Designing a minibinder against a rhodanese-like protein

Our target is a rhodanese-like domain-containing protein from Paracoccaceae.

Here is its sequence: MKKRVLAVATLFLMSIAAAWAETPILSAPDAKQQIEAGELILLDIRTPQEWRETGLAKGAWPVSMHSRDFGTRLQAILAVYPPEQIALICAVGGRTGRVTAILEQNGIAGIVDVSEGMMGNRRGPGWIKRGLDVVTLDEAQAAYDDASANW

And here is the minibinder we start from: MLVELSEEDYRRFRRAFERFAREALELLARGVPDEEVLERAYASMDKSGDPDEGRAYFFLNFYLEALAR

Backbone model:
């Protein structure tokens, strides 16, 4: 007998169409362009300490995967935006690679990985070294609060 | 979200979640902050490379949030 896990949303059918799609990856500059065009939202899933140390990408929302409320916040965002309009960024791509894989395994495909991260890796120098705009945590939090006010 | 799991997948998920929950509760009882508890769980899941542990990590978030209410 199969058991249902109630904390996982009923988006399973939408994921079937993505069975032949790889995890979408964007470079930091391409993510910036899509954010500015209003076509993509960006979640910074790092810790609050990392946000304070470096700032966040301009346009990113502070949604830490190391917080109790990560799942609840992600569910709320998925209720408003399709996975293909949601991108994740972390420091060096390890965490976003893991999170996108887990979501795909649980029927949520299409979430975009800004895989070079804030700090860079073999895929690219990262948001900061590329000289792309960075904002403070307070600025990013205010933008997230404003965007989510009418949800 | 509802995800259907086979009985075998469910048993593996349940075993992993029970381990995460037990370890998290032990740390919380010792006064370890929530963020550190979840950082440790992530590190354990990442080190294992086991996809069933990833699912359990997500359910740990919901479990800890429910306990805080």
């Amino acid at each position: 007998m199969k058991k249902r896990v109630l904390a996982v949303a009923t988006l399973f059918l939408m994921s079937i169409a993505a069975a032949w799609a790889e995890t979408p990856i964007l470079s930091a500059p391409d993510a910036k362009q899509q954010i500015e065009a209003g076509e993509l939202i960006l979640l910074d899933i790092r810790t609050p300490q990392e946000w304070r140390e470096t700032g966040l990408a301009k346009g990113a929302w502070p949604v830490s995967m190391h917080s109790r409320d990560f799942g609840t916040r992600l569910q709320a965002i998925l209720a408003v935006y399709p996975p293909e309009q949601i991108a994740l960024i972390c420091a060096v791509g390890g965490r976003t690679g893991r999170v996108t894989a887990i979501l795909e395994q649980n029927g949520i495909a299409g979430i975009v990985d800004v895989s070079e991260g804030m700090m860079g890796n073999r895929r690219g120098p990262g948001w900061i070294k590329r000289g792309l705009d960075v904002v403070t945590l307070d600025e990013a939090q205010a933008a997230y609060d404003d965007a989510s006010a009418n949800w | 979200m509802l995800v259907e799991l086979s009985e075998e997948d469910y048993r593996r998920f349940r075993r992993a979640f029970e381990r995460f929950a037990r370890e998290a509760l032990e740390l919380l009882a010792r006064g370890v902050p929530d963020e550190e508890v979840l950082e440790r769980a992530y590190a354990s899941m990442d080190k294992s490379g086991d996809p069933d542990e990833g699912r359990a990590y997500f359910f740990l978030n919901f479990y800890l949030e429910a306990l805080a209410r």

Every structure we discuss is predicted, and every change in binding is a computational model's judgment of that structure, with nothing measured.

We begin with two mutations in the binder's third helix, F58Y and N61Y, and together they are predicted to weaken binding greatly. In the starting design, Phe58 rests against the target's Phe70, Ile102 and Leu103, while Asn61 hydrogen-bonds to the backbone of target Ser67. The variant cannot be placed reliably on the target. A hydroxyl may be unwelcome in that greasy patch, or a large ring may crowd position 61, but we cannot separate the two. The starting design remains the parent, meaning the best design so far, on which the next mutations are made.

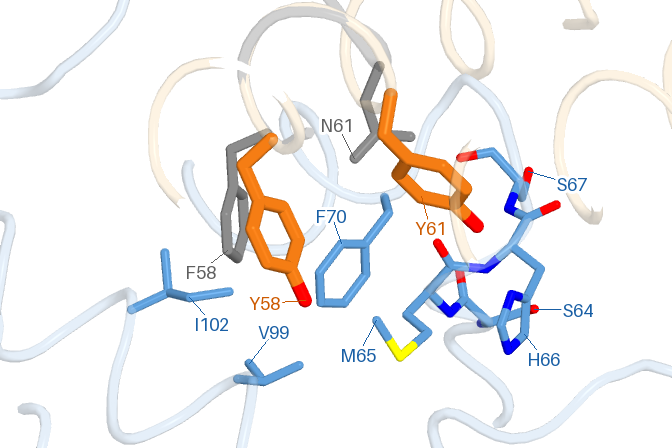
F58Y and N61Y laid onto the parent's pose near target Ser67, Phe70 and Ile102, with old side chains in gray, new ones in orange and target residues in blue. The close-ups each come from a single predicted structure, whose polar contacts are dashed; only those that persist from model to model count as bonds in the text.

Round two combines Y10F and E39M, and the result is superior by the score. Tyr10, in the first helix, touches target Lys3, whereas Phe10 has no lasting partner. In the second helix, Met39 lies against target Thr47 and His66, just as the glutamate did. Perhaps an uncharged side chain is easier to bury there, but no new contact explains the gain, and either mutation could be responsible. We carry both forward.

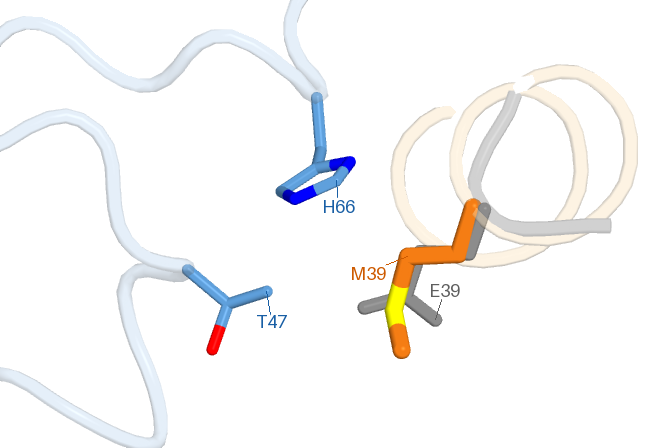
E39M beside target Thr47 and His66.

Next come Y42L and E65N, a pair expected to reduce affinity sharply. The binder's Tyr42 lies among target Met65, His66, Arg95 and Arg98. Its Glu65 sits against target Arg68 and Asp69 and hydrogen-bonds to Thr72. With both replaced, no dependable binding geometry emerges. Plausibly leucine cannot cover the surface that the ring does, or asparagine lacks the glutamate's reach and charge. We keep the parent.

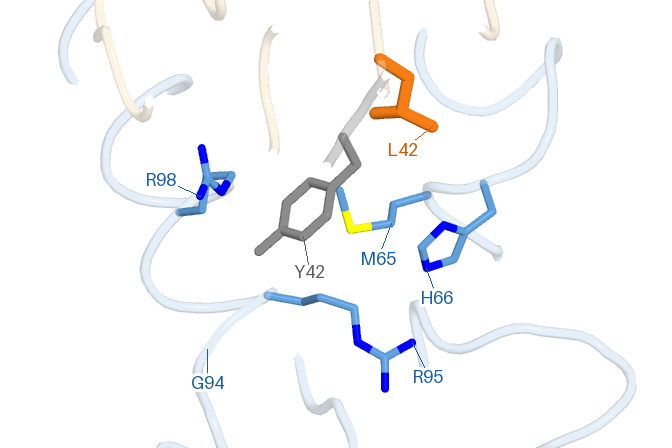
Y42L among target Met65, His66, Gly94, Arg95 and Arg98.

In round four, E35I and D50L are expected to hurt badly. The parent's Glu35, in the second helix, touches target Thr47, and its loop residue Asp50 has no consistent contact. The variant's position on the target is uncertain, and those sparse contacts do not explain so large a loss. Trading two acids for hydrophobic residues might disturb the binder itself, and neither mutation is kept.

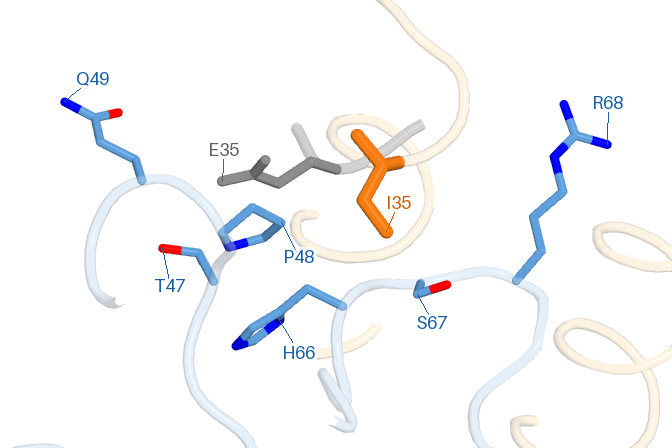
E35I superimposed on the parent's pose, near target Thr47, Pro48 and Gln49.

Round five makes a single mutation, E65R, and it is far inferior by the score. The binder's Glu65 had target Arg68 and Asp69 as neighbors and a hydrogen bond to Thr72; with arginine, the model finds no convincing complex. Here we can assign the loss to one position. A likely reason is that the longer, positive side chain gives up the glutamate's hydrogen bond and faces another positive charge in target Arg68. The glutamate stays.

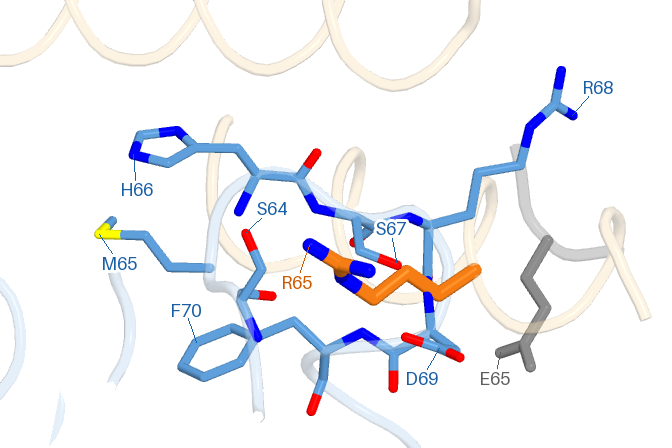
E65R laid onto the parent's pose beside target Ser67, Arg68, Asp69 and Phe70.

Now take G54M with E65Y, which is predicted to weaken binding. The binder's Gly54 only grazes target Ile102, while methionine reaches both Ile102 and Arg98. Tyr65 still lies against target Arg68, Asp69 and Thr72, but without the hydrogen bond. Elsewhere, binder Arg55 switches its hydrogen bond from target Asn106 to Gln105, and binder Asp34 and Glu35 lose their packing on target Arg68 and Thr47. The added packing apparently does not pay for what is disturbed, so the parent stands.

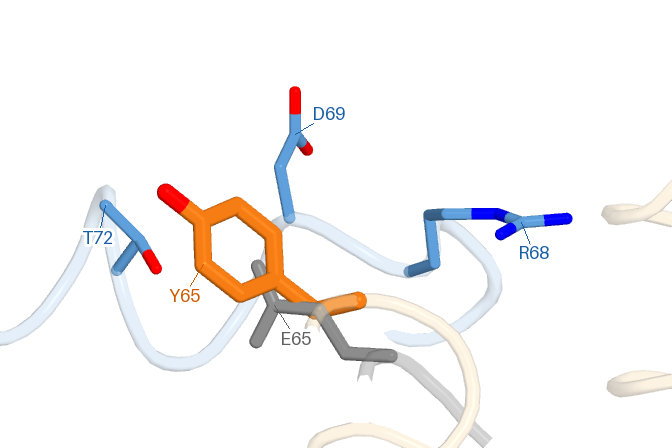
E65Y against target Arg68, Asp69 and Thr72.

Round seven brings F62Y and A68S, both in the third helix, and they are expected to enhance affinity. Phe62 already lies on target Gly71 and Gln75. Tyrosine keeps that packing and adds hydrogen bonds to Gln75 and the backbone of Gly71. The binder's Ser68 touches the target's Arg68, as alanine did. Binder Glu35 also gains a hydrogen bond to target Thr47, and binder Asn61 a contact with Arg68. The new polar contacts are an attractive explanation, though we cannot credit either mutation alone. Both enter the parent.

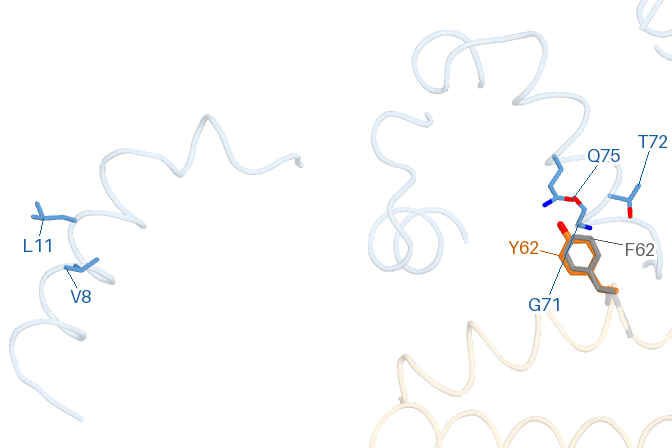
F62Y with target Gly71, Thr72 and Gln75, along with Val8 and Leu11.

In round eight, M45L on its own is expected to hurt. Met45, in the binder's second helix, spans target Arg98 and Ile102, whereas leucine keeps only Arg98. Both side chains are hydrophobic, so the difference is probably shape: in these surroundings, the shorter, branched leucine seems unable to stretch across. We retain methionine.

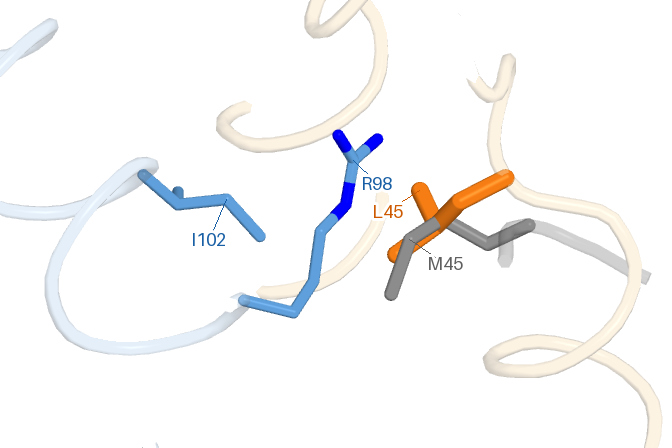
M45L next to target Arg98 and Ile102.

Round nine is N61H, which is predicted to strengthen binding greatly. Asn61 hydrogen-bonds to the backbone of target Ser67 and touches Arg68. Histidine instead bonds to the backbone of target Met65 and leans on Phe70, while binder Tyr42 loses its contact with target His66. The likely advantage is that a compact imidazole ring can serve a polar backbone group and an aromatic neighbor at once. Recall that tyrosine here, in the company of F58Y, fared very poorly, so we should not assume any ring will do. His61 joins the parent.

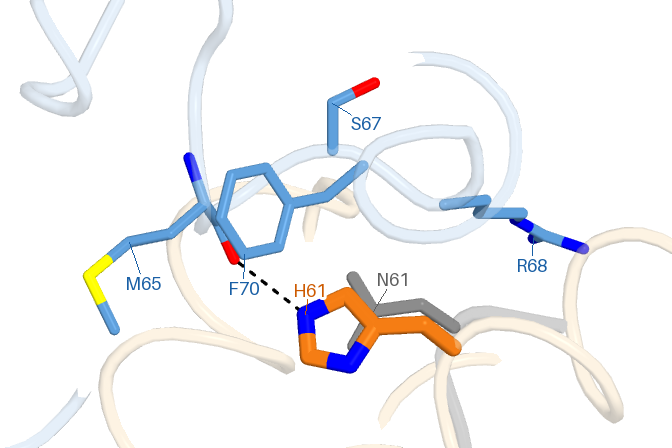
N61H among target Met65, Ser67, Arg68 and Phe70.

With L38D and E65F, round ten gives a design much inferior by the score. The binder's Leu38 covers target His66 and Ser67, and its Glu65 is bonded to target Thr72 beside Arg68 and Asp69. The variant has no trustworthy placement. We may suspect the cost of burying a charge at position 38, the loss of the carboxylate at position 65, or both. We discard the pair.

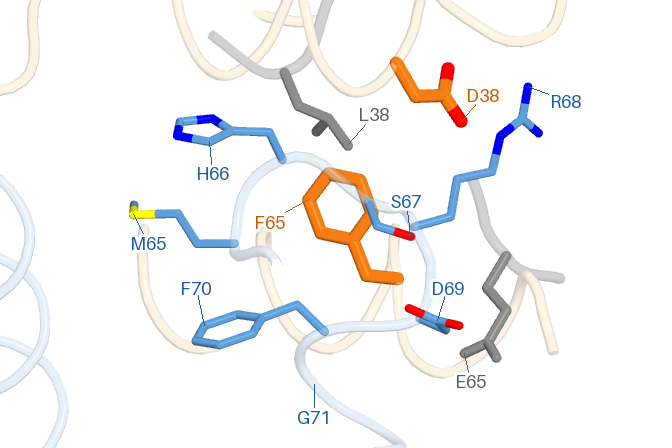
L38D and E65F overlaid on the parent's pose, along the target stretch from Met65 to Gly71.

Round eleven tries M39S and Y42F, and predicted binding is essentially unchanged. Ser39 replaces methionine's packing against target His66 with a hydrogen bond to it. Phe42 keeps the ring's contacts with target Met65, Arg95 and Arg98, but gives up tyrosine's hydrogen bond to the Gly94 backbone. This suggests that the ring matters more than its hydroxyl, although opposing effects could be cancelling. The parent keeps Met39 and Tyr42.

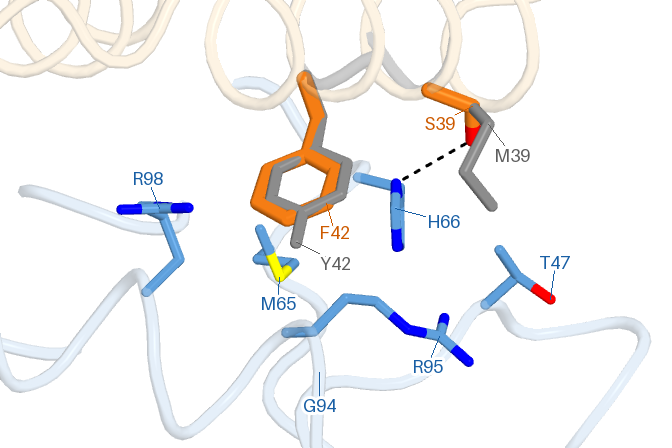
Y42F and M39S with target Met65, His66, Gly94, Arg95 and Arg98.

Then we have S68W, expected to reduce affinity by a wide margin. Serine and tryptophan both touch target Arg68, so the contacts alone do not account for this. Since alanine and serine are both accommodated at this end of the third helix, a reasonable guess is that the bulky indole intrudes on an arginine that several other binder residues already surround. Serine stays.

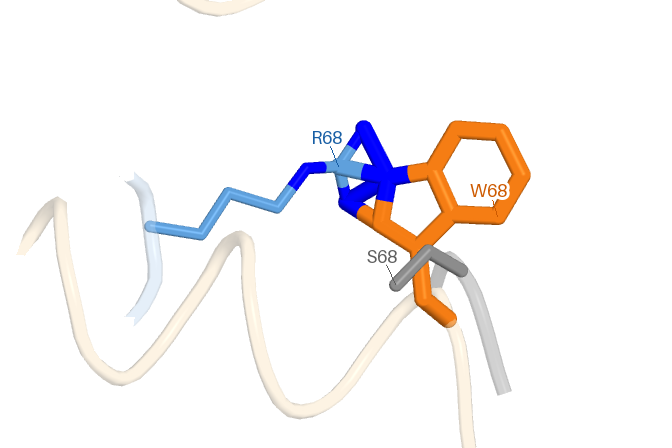
The binder's S68W beside the target's Arg68.

In round thirteen, D46W is predicted to weaken binding severely. Asp46, in the binder's second helix, lies against target Arg98 and forms a salt bridge with it. With tryptophan, the model no longer settles on a credible arrangement. The mutation removes a complementary charge and adds a great deal of bulk, and either could contribute. We stay with aspartate.

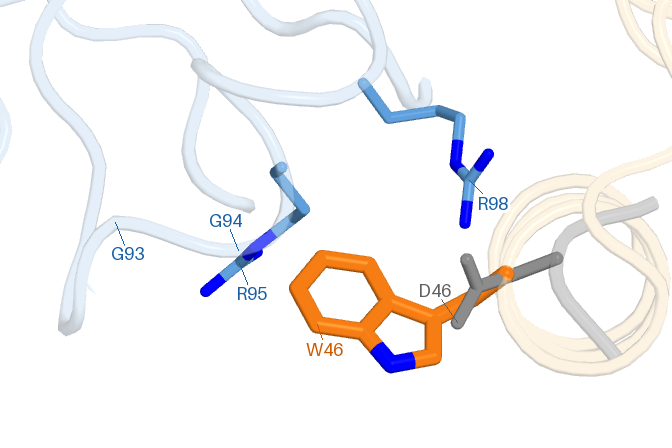
D46W placed on the parent's pose, near target Gly93, Gly94, Arg95 and Arg98.

Round fourteen pairs L28D with E65Y and comes out inferior by the score. Position 28, in the binder's first helix, only brushes target Arg68 with either side chain. Tyr65 again keeps the glutamate's target neighbors while losing the hydrogen bond to Thr72. That repeated pattern points toward position 65, though aspartate could also unsettle the first helix. The parent is unchanged.

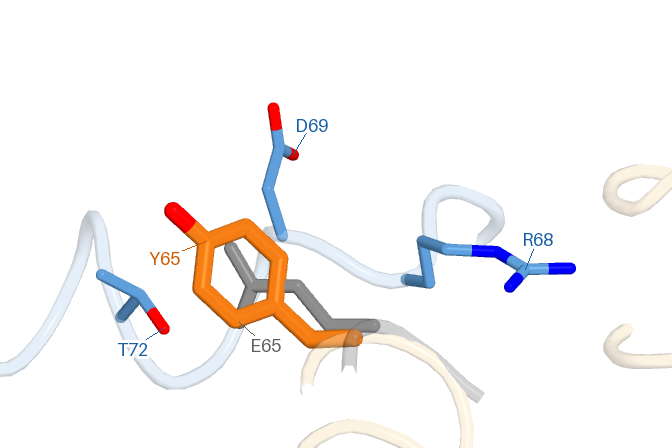
E65Y alongside target Arg68, Asp69 and Thr72.

In round fifteen, M45L and F58I leave the design about level with the parent by the score. Leu45 makes only glancing contact with target Arg98 and Ile102. Ile58 holds on to target Ile102 but loses Phe70 and Leu103. Meanwhile, binder Asp46 exchanges its salt bridge to target Arg98 for a backbone hydrogen bond, and the backbone of binder Gly49 bonds to target Gln105. Since M45L alone was expected to hurt, these adjustments may be making up for the thinner packing, a reminder that a mutation's effect can depend on its neighbors. Neither is adopted.

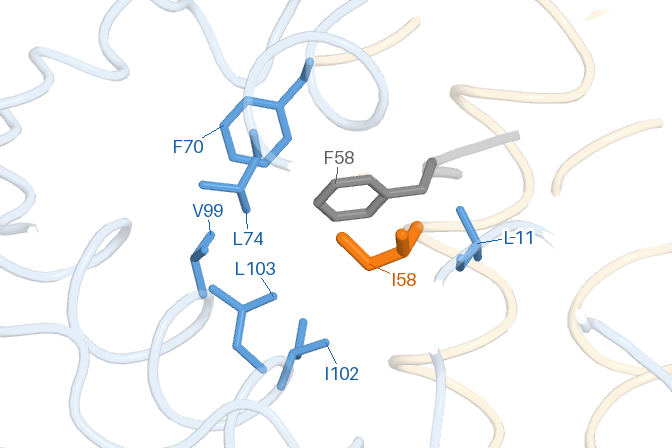
F58I amid target Phe70, Leu74, Val99, Ile102 and Leu103.

For M1R and Y62F, in round sixteen, little change in affinity is expected. The binder's Met1 rests on target Ile108, whereas Arg1 just skims Met14. Phe62 loses the hydrogen bonds to target Gly71 and Gln75 but still lies against both. The binder also shifts, with Phe62 now meeting target Val8 and Phe12, and binder Phe59 meeting target Val5 and Ala9. Hydrophobic contact may be standing in for the hydrogen bonds, but the shift and the second mutation prevent a clean test of the hydroxyl. We keep Met1 and Tyr62.

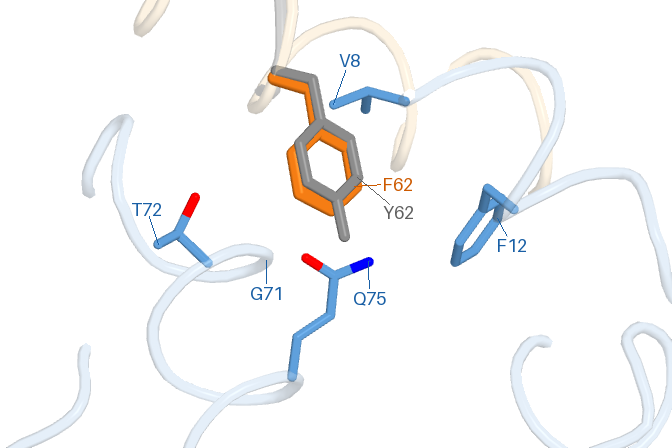
Y62F with the parent laid onto the variant's pose, near target Val8, Phe12, Gly71 and Gln75.

Round seventeen makes D34E and F58Y, which together are expected to hurt. Glu34 preserves the aspartate's salt bridge to target Arg68 and adds a hydrogen bond to its backbone. Tyr58 keeps target Ile102 and Leu103 but trades Phe70 for Asn106. Binder His61 also leaves Phe70, touching Arg68 instead, and binder Tyr62 loses its hold on target Gln75. The extra hydroxyl may be disrupting this cluster of rings, although D34E cannot be cleared. Both are set aside.

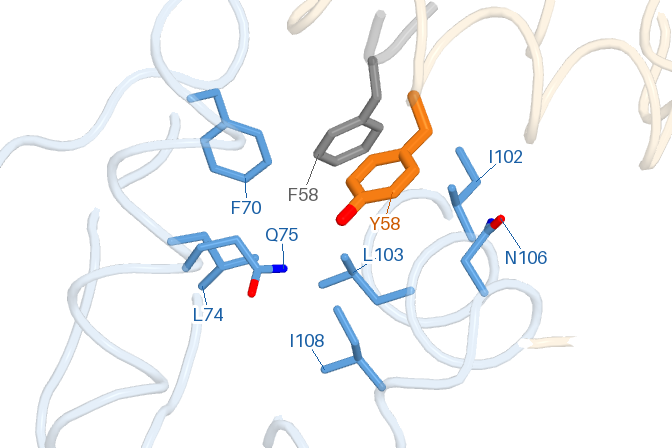
F58Y among target Phe70, Gln75, Ile102, Leu103 and Asn106.

The best design overall is therefore the one from round nine, carrying Y10F, E39M, N61H, F62Y and A68S. It is far superior to the start by the score, and its interface is predicted with confidence.

Here is its sequence: MLVELSEEDFRRFRRAFERFAREALELLARGVPDEEVLMRAYASMDKSGDPDEGRAYFFLHYYLEALSR

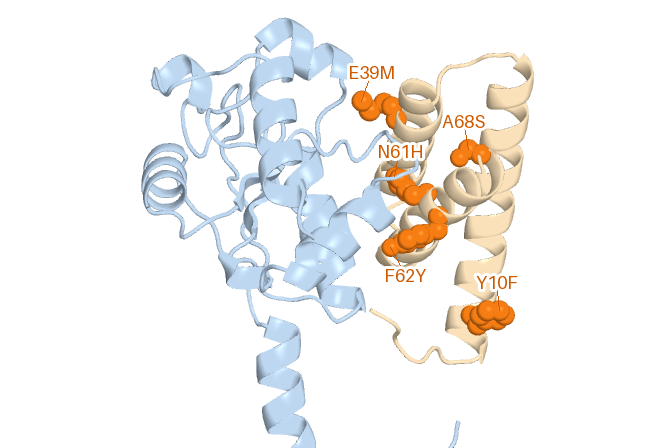
The whole final complex, with the target in pale blue, the binder in pale orange and the side chains that differ from the start as orange spheres.

So what does this target want from a binder? The predictions favor an interface carried by the second and third helices. On the third, the clearest gain is histidine at 61, which reaches both the backbone of target Met65 and the ring of Phe70. They favor glutamate at 65, beside target Arg68 and bonded to Thr72, since every design that replaces it does worse. Position 58 suits a nonpolar side chain facing target Ile102, with phenylalanine also covering Phe70 and Leu103. Position 62 suits an aromatic ring over target Gly71 and Gln75, though the benefit of its hydroxyl is unproven, and position 68 is best kept small.

On the second helix, the favored design has aspartates at 34 and 46 opposite the target's Arg68 and Arg98, an aromatic ring at 42, and a flexible methionine at 45. Leucine at 38 and an uncharged residue at 39 face target His66, though the evidence for these, as for 34, 42 and 58, comes only from paired mutations. The predictions argue most directly against arginine at binder position 65, tryptophan at 46 or 68, and leucine at 45 on its own, and more tentatively against tyrosine at 58 and a charge at 38.